# Nanobody mutations against a ComF family protein

Target, a ComF family protein from Cyanophyceae: MRQRQRYWRGSLPLFPWGYYQQDLKRAIATMKYNNQPELGALFGQWLALSWLESRIVERLPLQIVPVPLHRDKLKSRGFNQAALIAEGFCRALELPLAPAGLIRQRPTQSMFHLSLTERQANLENAFCLGHGLERQRWLLLCDDIYTTGTTARSAATVLRKAGYKVLGIITVAVALPDQLADPTVKAASIKASVHSTTAP

Starting nanobody, numbered sequentially along the chain: QGQLVESGGGLVQPGGSLRLSCADAGSFNEFTTVAWYRQAPGKERELVARIIGYDNITYADFVKGRFTISRDNAKSTLYLQMNSLKPEDTAMYYCARRDIRRFGSDYYWGQGTRVTVSA

Predicted complex (target, then binder):
Amino acid sequence: MRQRQRYWRGSLPLFPWGYYQQDLKRAIATMKYNNQPELGALFGQWLALSWLESRIVERLPLQIVPVPLHRDKLKSRGFNQAALIAEGFCRALELPLAPAGLIRQRPTQSMFHLSLTERQANLENAFCLGHGLERQRWLLLCDDIYTTGTTARSAATVLRKAGYKVLGIITVAVALPDQLADPTVKAASIKASVHSTTAP
Amino acid sequence: QGQLVESGGGLVQPGGSLRLSCADAGSFNEFTTVAWYRQAPGKERELVARIIGYDNITYADFVKGRFTISRDNAKSTLYLQMNSLKPEDTAMYYCARRDIRRFGSDYYWGQGTRVTVSA
């Protein structure tokens, strides 16, 4: 995994609300398993308040783009938590949302010889353009948890190759940072997390 | 929660100017969204201008630089300077605020002030 960093030239700023541990980890699990869409919207509002306090990018015209959930997880869970968080963020800040702006890539004929497990691995971070993206706006990706950054960078690459401006990604949580792969993420993530007032 | 009281509306000729004011008994801060909306007869209420936080300002496309939203935090007063008025600007104008910290909050509205632009 560390060797993937050597092949990328760009950086993708990360704007997290808190660390993926203890109470925040339990709250995210509750959202996922208890069919509580209000928790997603609440997380979105918390992230919006943190965004305003940071004053990082206060004048850019934004559009929020949730990272799409894997098709299998969407079928079993019934909702995309990233979309619920993005909806809450957009409602709080009165920002435009592109709920289908990014979609998961479908299996291709070149994958017919692969097992189900192999196809899932090949599609793990494979995205393509959806609908509703606005070229005049800076896109801000949204997801629940940031770990290695592979998902976020894959999504951003697809959007940037199509000519869209991508400011970064917002997340409710970031994995503990001893070994974060992106040096620009470490500085931003640590500072933003320290300023959260809602974490115990 | 304080009451929003709009003033400054009236009858004006095309090309003229008006300054709307909105007094609020409460305090404005970085978590208070403040806005002007308008509603012409038979139409939906529509955004004119909005301030989120300290200085995140949005104008509707129809404003095209003719209106300026501002606020005076010491007086808890919101303003709308309207220049180059057109007959299409004839509407009831509403001051509004929303506390972003309140989950699921909606706008709190004033009673409105009428603006009539008549040739």

All structures and binding outcomes here are predictions drawn from modelled interfaces, not measurements.

## 1. T33→S, R98→T

Pairing T33→S with R98→T made the modelled interaction far weaker than the starting design's. Binder R98 had hydrogen-bonded to the backbone of target R91 and A92 and formed a salt bridge with target E94, which binder T33 only grazed. The mutant could not be placed reliably, probably owing to the lost arginine, though neither mutation was isolated.

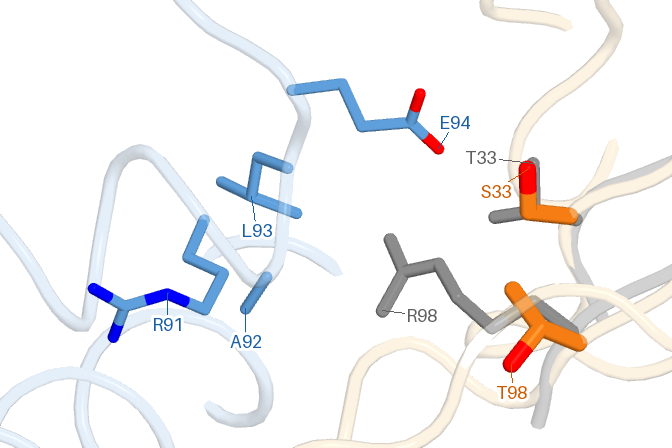
R98→T and T33→S overlaid on the earlier pose, with old side chains gray, new ones orange and target R91, A92, L93 and E94 blue. Each close-up shows one of several predicted models, with close polar atoms joined by dashes; the text follows the consensus of the predictions, so the two can differ.

## 2. F31→K, R50→I

F31→K with R50→I was expected to reduce affinity sharply. Binder F31 had rested against target L49 and E53, while binder R50 had made a salt bridge to target E94. With both the ring and that charge gone, no dependable binding mode emerged.

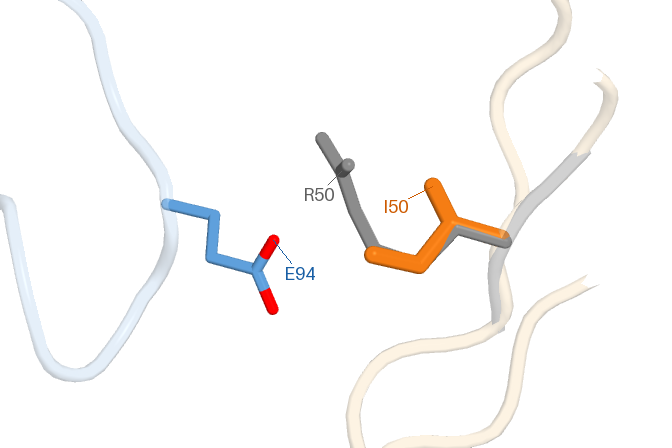
R50→I overlaid on the earlier pose beside target E94.

## 3. I52→V, Y54→V, R98→K, I100→V

Together, I52→V, Y54→V, R98→K and I100→V left predicted affinity essentially unchanged, so the starting design remained the incumbent. Binder K98 kept the salt bridge to target E94 and the bond to the R91 backbone, though not that to A92. All three valines still lay against the target, suggesting that smaller hydrophobic side chains could serve here.

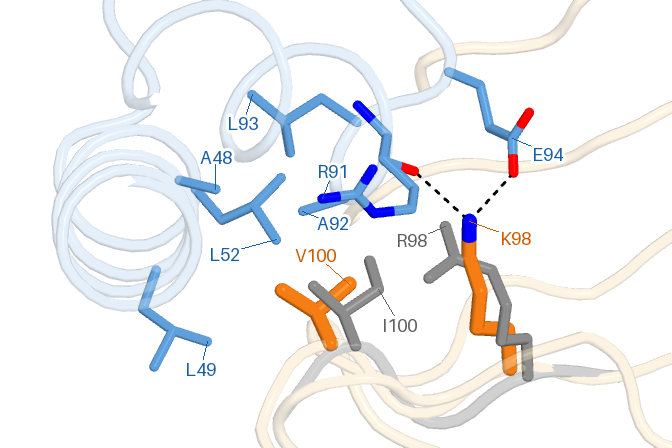
I100→V and R98→K near target L49, L52, R91, A92 and E94.

## 4. Y54→R, R101→K

With Y54→R and R101→K, the modelled interaction got stronger, and this mutant became the incumbent. Binder K101 preserved the backbone hydrogen bond to target Q45 and the packing against L49. Binder R54 put a like charge near target R55, where tyrosine had packed. These contacts did not explain the gain.

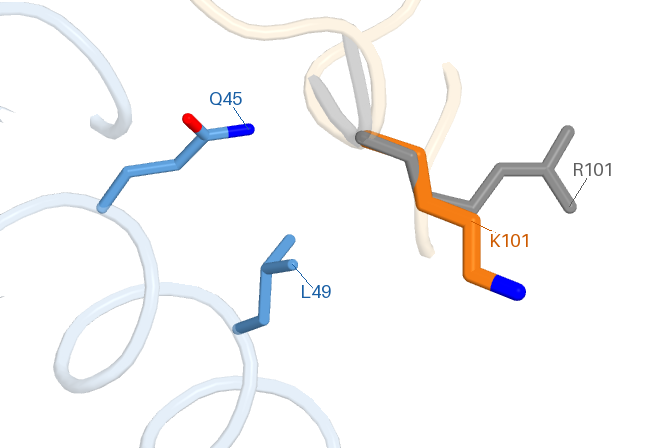
R101→K beside target Q45 and L49.

## 5. F103→Q

F103→Q greatly reduced predicted affinity. The binder's phenylalanine had covered target A41, L42 and Q45, and the glutamine mutant found no convincing placement. This helical patch appeared to need a hydrophobic partner.

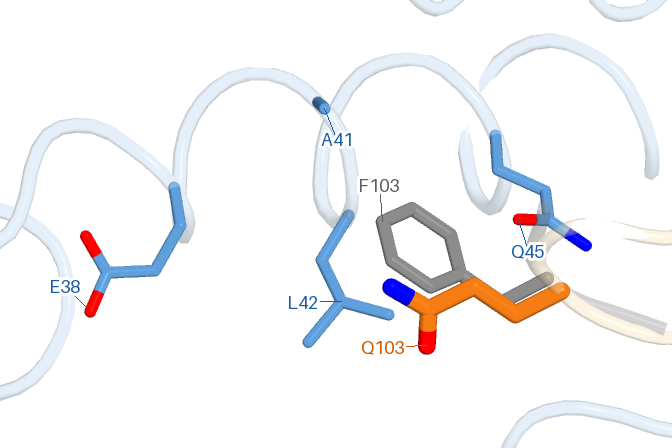
F103→Q with target E38, A41, L42 and Q45.

## 6. E30→I, F31→Y, D55→S, N56→R

The combination of E30→I, F31→Y, D55→S and N56→R was expected to enhance affinity and was carried forward. Binder I30 settled against target L52 and E53, where glutamate had made little contact, and binder Y31 added a hydrogen bond to E53 while keeping the ring's packing. Binder S55 traded a salt bridge with target R59 for a hydrogen bond to E58.

Binder R56 reached target L95 and the L93 backbone, and binder R54 gained a salt bridge to target E58 and a bond to the L52 backbone. Removing negative charges near an acidic surface may have helped, but no single mutation could be credited.

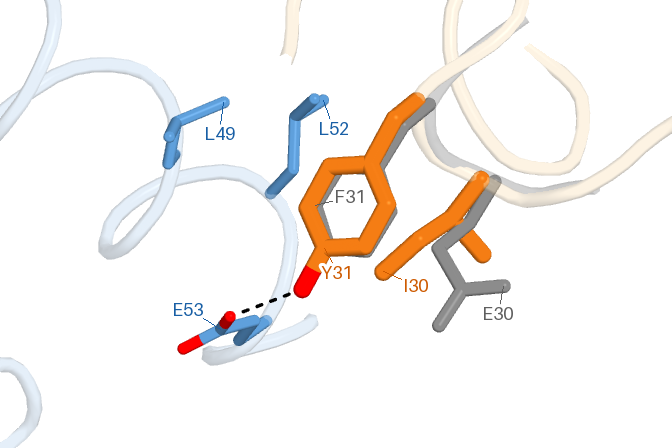
F31→Y and E30→I beside target L49, L52 and E53.

## 7. Y31→D

After Y31→D, the modelled interaction was much weaker than the new incumbent's. The aspartate scarcely reached target L49 and lost the tyrosine's packing and hydrogen bond with target E53. It was probably too short, and its charge poorly suited to a neighbouring glutamate.

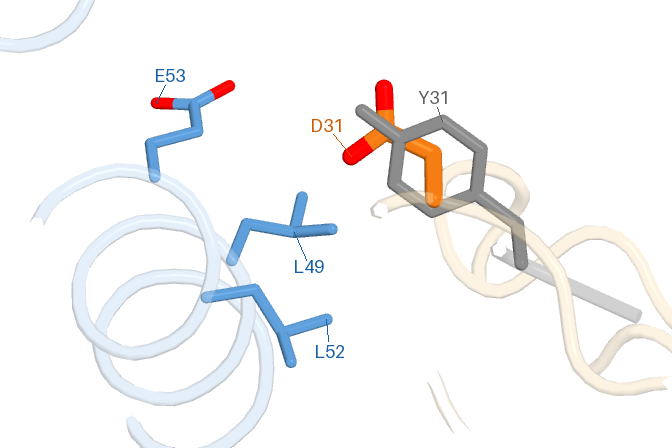
Y31→D near target L49, L52 and E53.

## 8. I52→K

Predicted affinity fell steeply with I52→K. Binder I52 had leaned on target E94, yet offering that glutamate a positive charge left the nanobody without a reliable pose. The site may favor a compact hydrophobic residue, consistent with the valine tolerated in mutant 3.

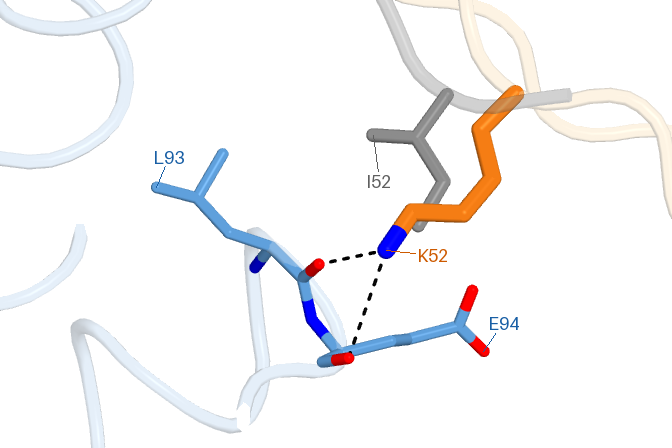
I52→K beside target L93 and E94.

## 9. G53→H, Y107→F

G53→H plus Y107→F weakened the modelled interaction considerably. Binder H53 gained packing against target L52 and E58, but binder F107, lacking the hydroxyl, lost the hydrogen bond and most contact with target E94. Either that loss or loop strain from replacing glycine could have been responsible.

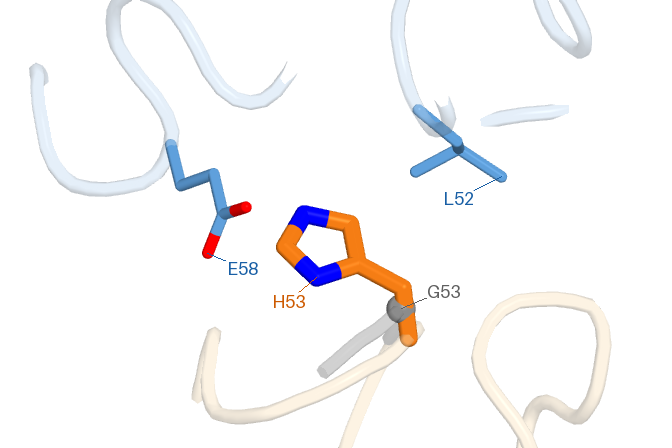
G53→H with target L52 and E58.

## 10. R50→A, R98→V

A large reduction in affinity was predicted for R50→A with R98→V. Both binder arginines had formed salt bridges with target E94, which neither replacement could do. No trustworthy pose remained, suggesting that this charge cluster anchored the nanobody.

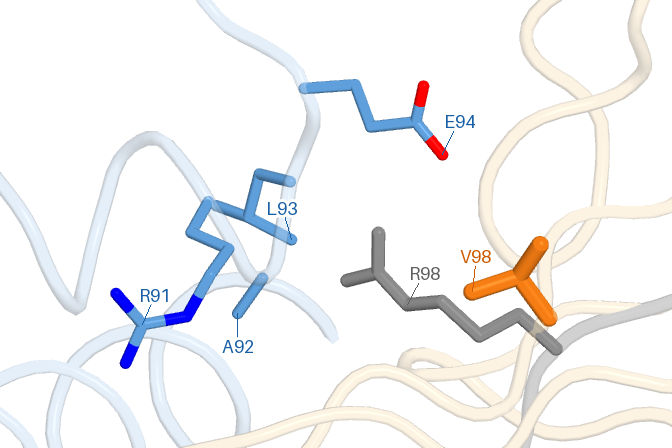
R98→V overlaid on the earlier pose near target R91, A92, L93 and E94.

## 11. I52→R, S55→Q

The mutant carrying I52→R and S55→Q had a far weaker modelled interaction. Binder R52 bonded to the backbone of target L93, but the pose shifted. Binder Q55 lacked serine's hydrogen bond to target E58, and binder R54 lost its hold on target L52 and E58. As in mutant 8, a long cation at binder position 52 may have been hard to accommodate.

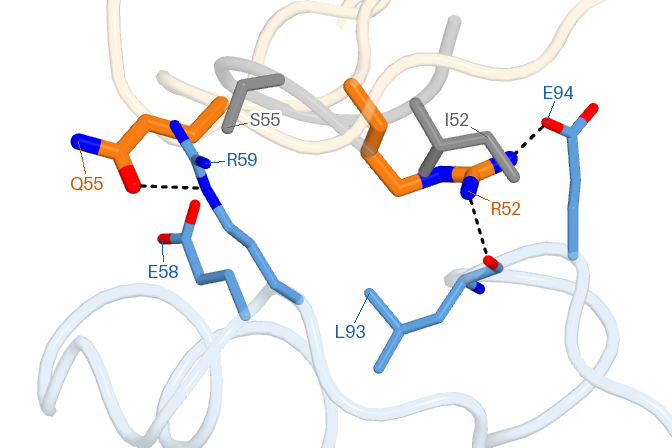
I52→R and S55→Q among target E58, R59, L93 and E94.

## 12. Y31→W, R98→V, K101→N, F103→Q

Combining Y31→W, R98→V, K101→N and F103→Q was expected to reduce affinity severely. The original residues had engaged target E53, E94 and the patch around Q45, and the mutant had no credible placement. Since F103→Q had been very damaging alone, little could be inferred about the other mutations.

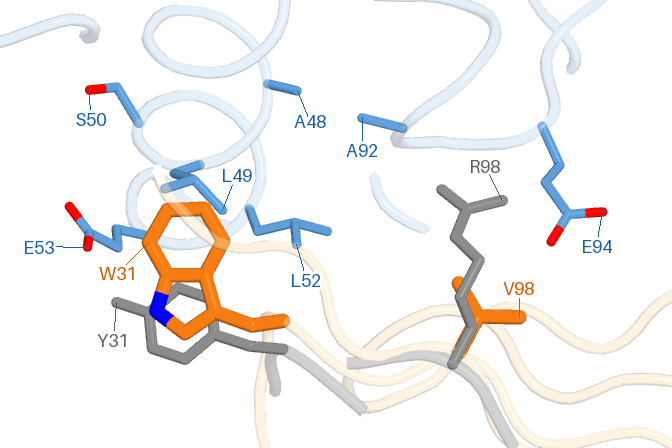
Y31→W and R98→V overlaid on the earlier pose near target L49, E53, A92 and E94.

## 13. I30→G

The modelled interaction became much weaker with I30→G. Isoleucine had nestled against target L52 and E53, whereas glycine only brushed L52. Binder R54 and R56 also lost their bonds to the backbone of target L52 and L93, so the side chain may have steadied the wider interface.

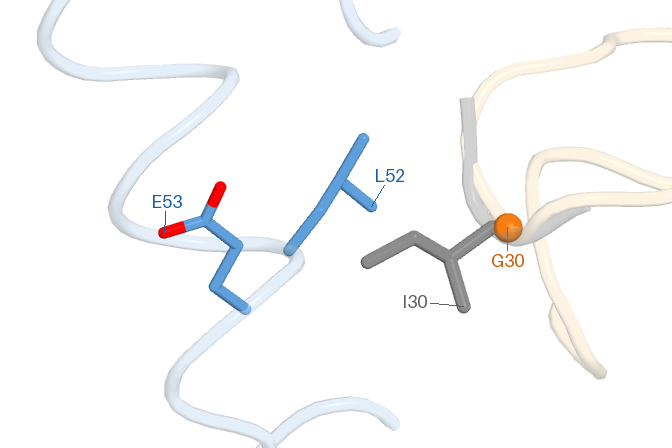
I30→G beside target L52 and E53.

## 14. I30→R, R54→M, S55→N, Y107→K

Introducing I30→R, R54→M, S55→N and Y107→K reduced expected affinity by a wide margin. Binder R30 brought a like charge near target R55, binder M54 gave up the salt bridge to target E58, and binder N55 lost the hydrogen bond there. Binder K107 no longer held target E94. New contacts with target W46 evidently did not compensate.

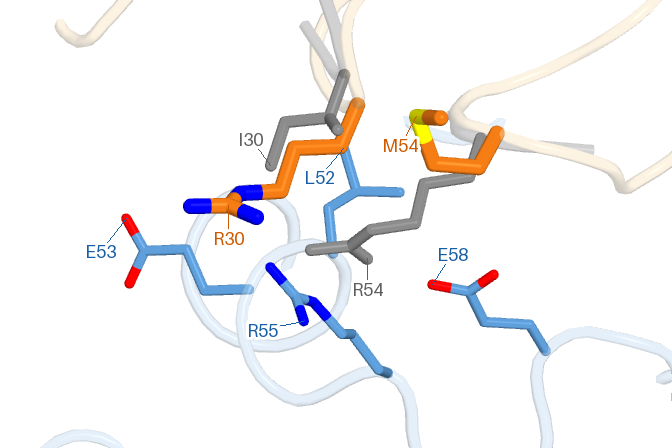
R54→M and I30→R with target L52, E53, R55 and E58.

## 15. T33→A

T33→A strengthened the modelled interaction and gave a new incumbent. Threonine and alanine alike only skimmed target E94. Binder R50, however, gained a hydrogen bond to that residue's backbone, while binder I100 lost its packing against target L49. The benefit may have been indirect, with the smaller residue giving R50 room to settle.

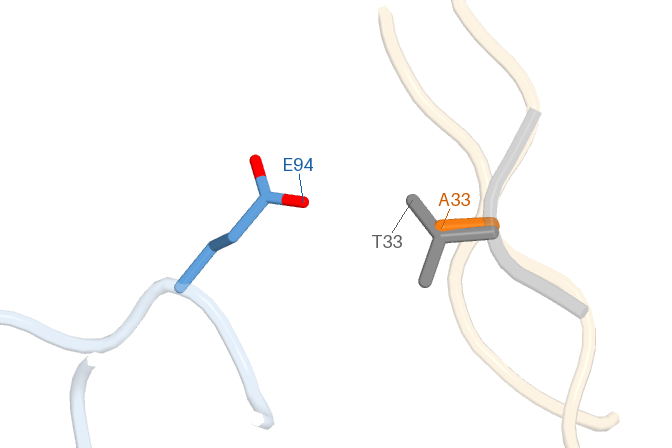
T33→A beside target E94.

## 16. R50→I

On its own, R50→I was expected to reduce affinity greatly. Isoleucine still touched target E94 but made neither the salt bridge nor the backbone hydrogen bond. Packing alone apparently could not replace the arginine's polar contacts, in line with mutants 2 and 10.

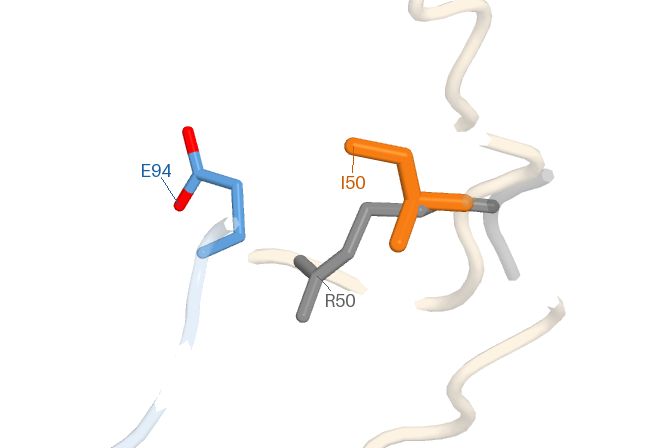
R50→I next to target E94.

## The final design

Mutant 15 was the best overall, with a modelled interaction far stronger than at the start and a confidently predicted interface. It carried E30→I, F31→Y, T33→A, Y54→R, D55→S, N56→R and R101→K.

Final sequence: QGQLVESGGGLVQPGGSLRLSCADAGSFNIYTAVAWYRQAPGKERELVARIIGRSRITYADFVKGRFTISRDNAKSTLYLQMNSLKPEDTAMYYCARRDIKRFGSDYYWGQGTRVTVSA

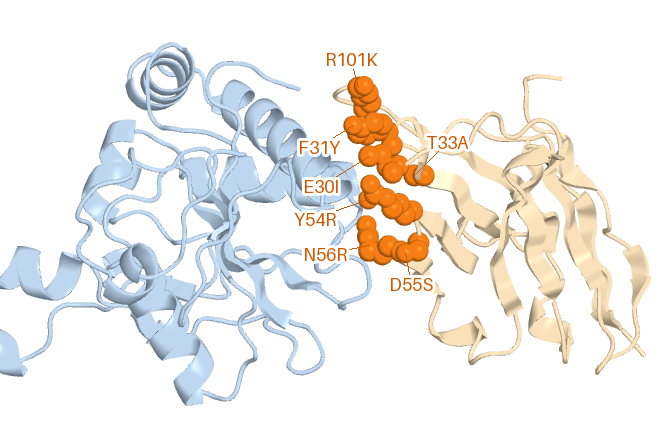
The whole final complex, with the target pale blue, the binder pale orange and side chains that differ from the start as orange spheres.

## What this target wants from a binder

The predictions favored surrounding target E94 with positive charges and hydrogen-bond donors: arginine at binder position 50, arginine or possibly lysine at 98, and probably tyrosine at 107. Nearby, they preferred a compact hydrophobic residue at binder position 52 and alanine at 33.

Along the target's helices, they favored nonpolar bulk, with binder F103 on target A41, L42 and Q45, binder Y31 on target L49 and E53, and binder I30 against target E53. Binder positions 100 and 101 held target Q45 through their backbones and accepted conservative changes. Binder R54 and R56 bonded to the target's backbone, though each arrived alongside other mutations.

The models argued against removing the salt bridges to target E94, and against glycine at binder position 30, a charged residue at 31, a long cation at 52 or glutamine at 103.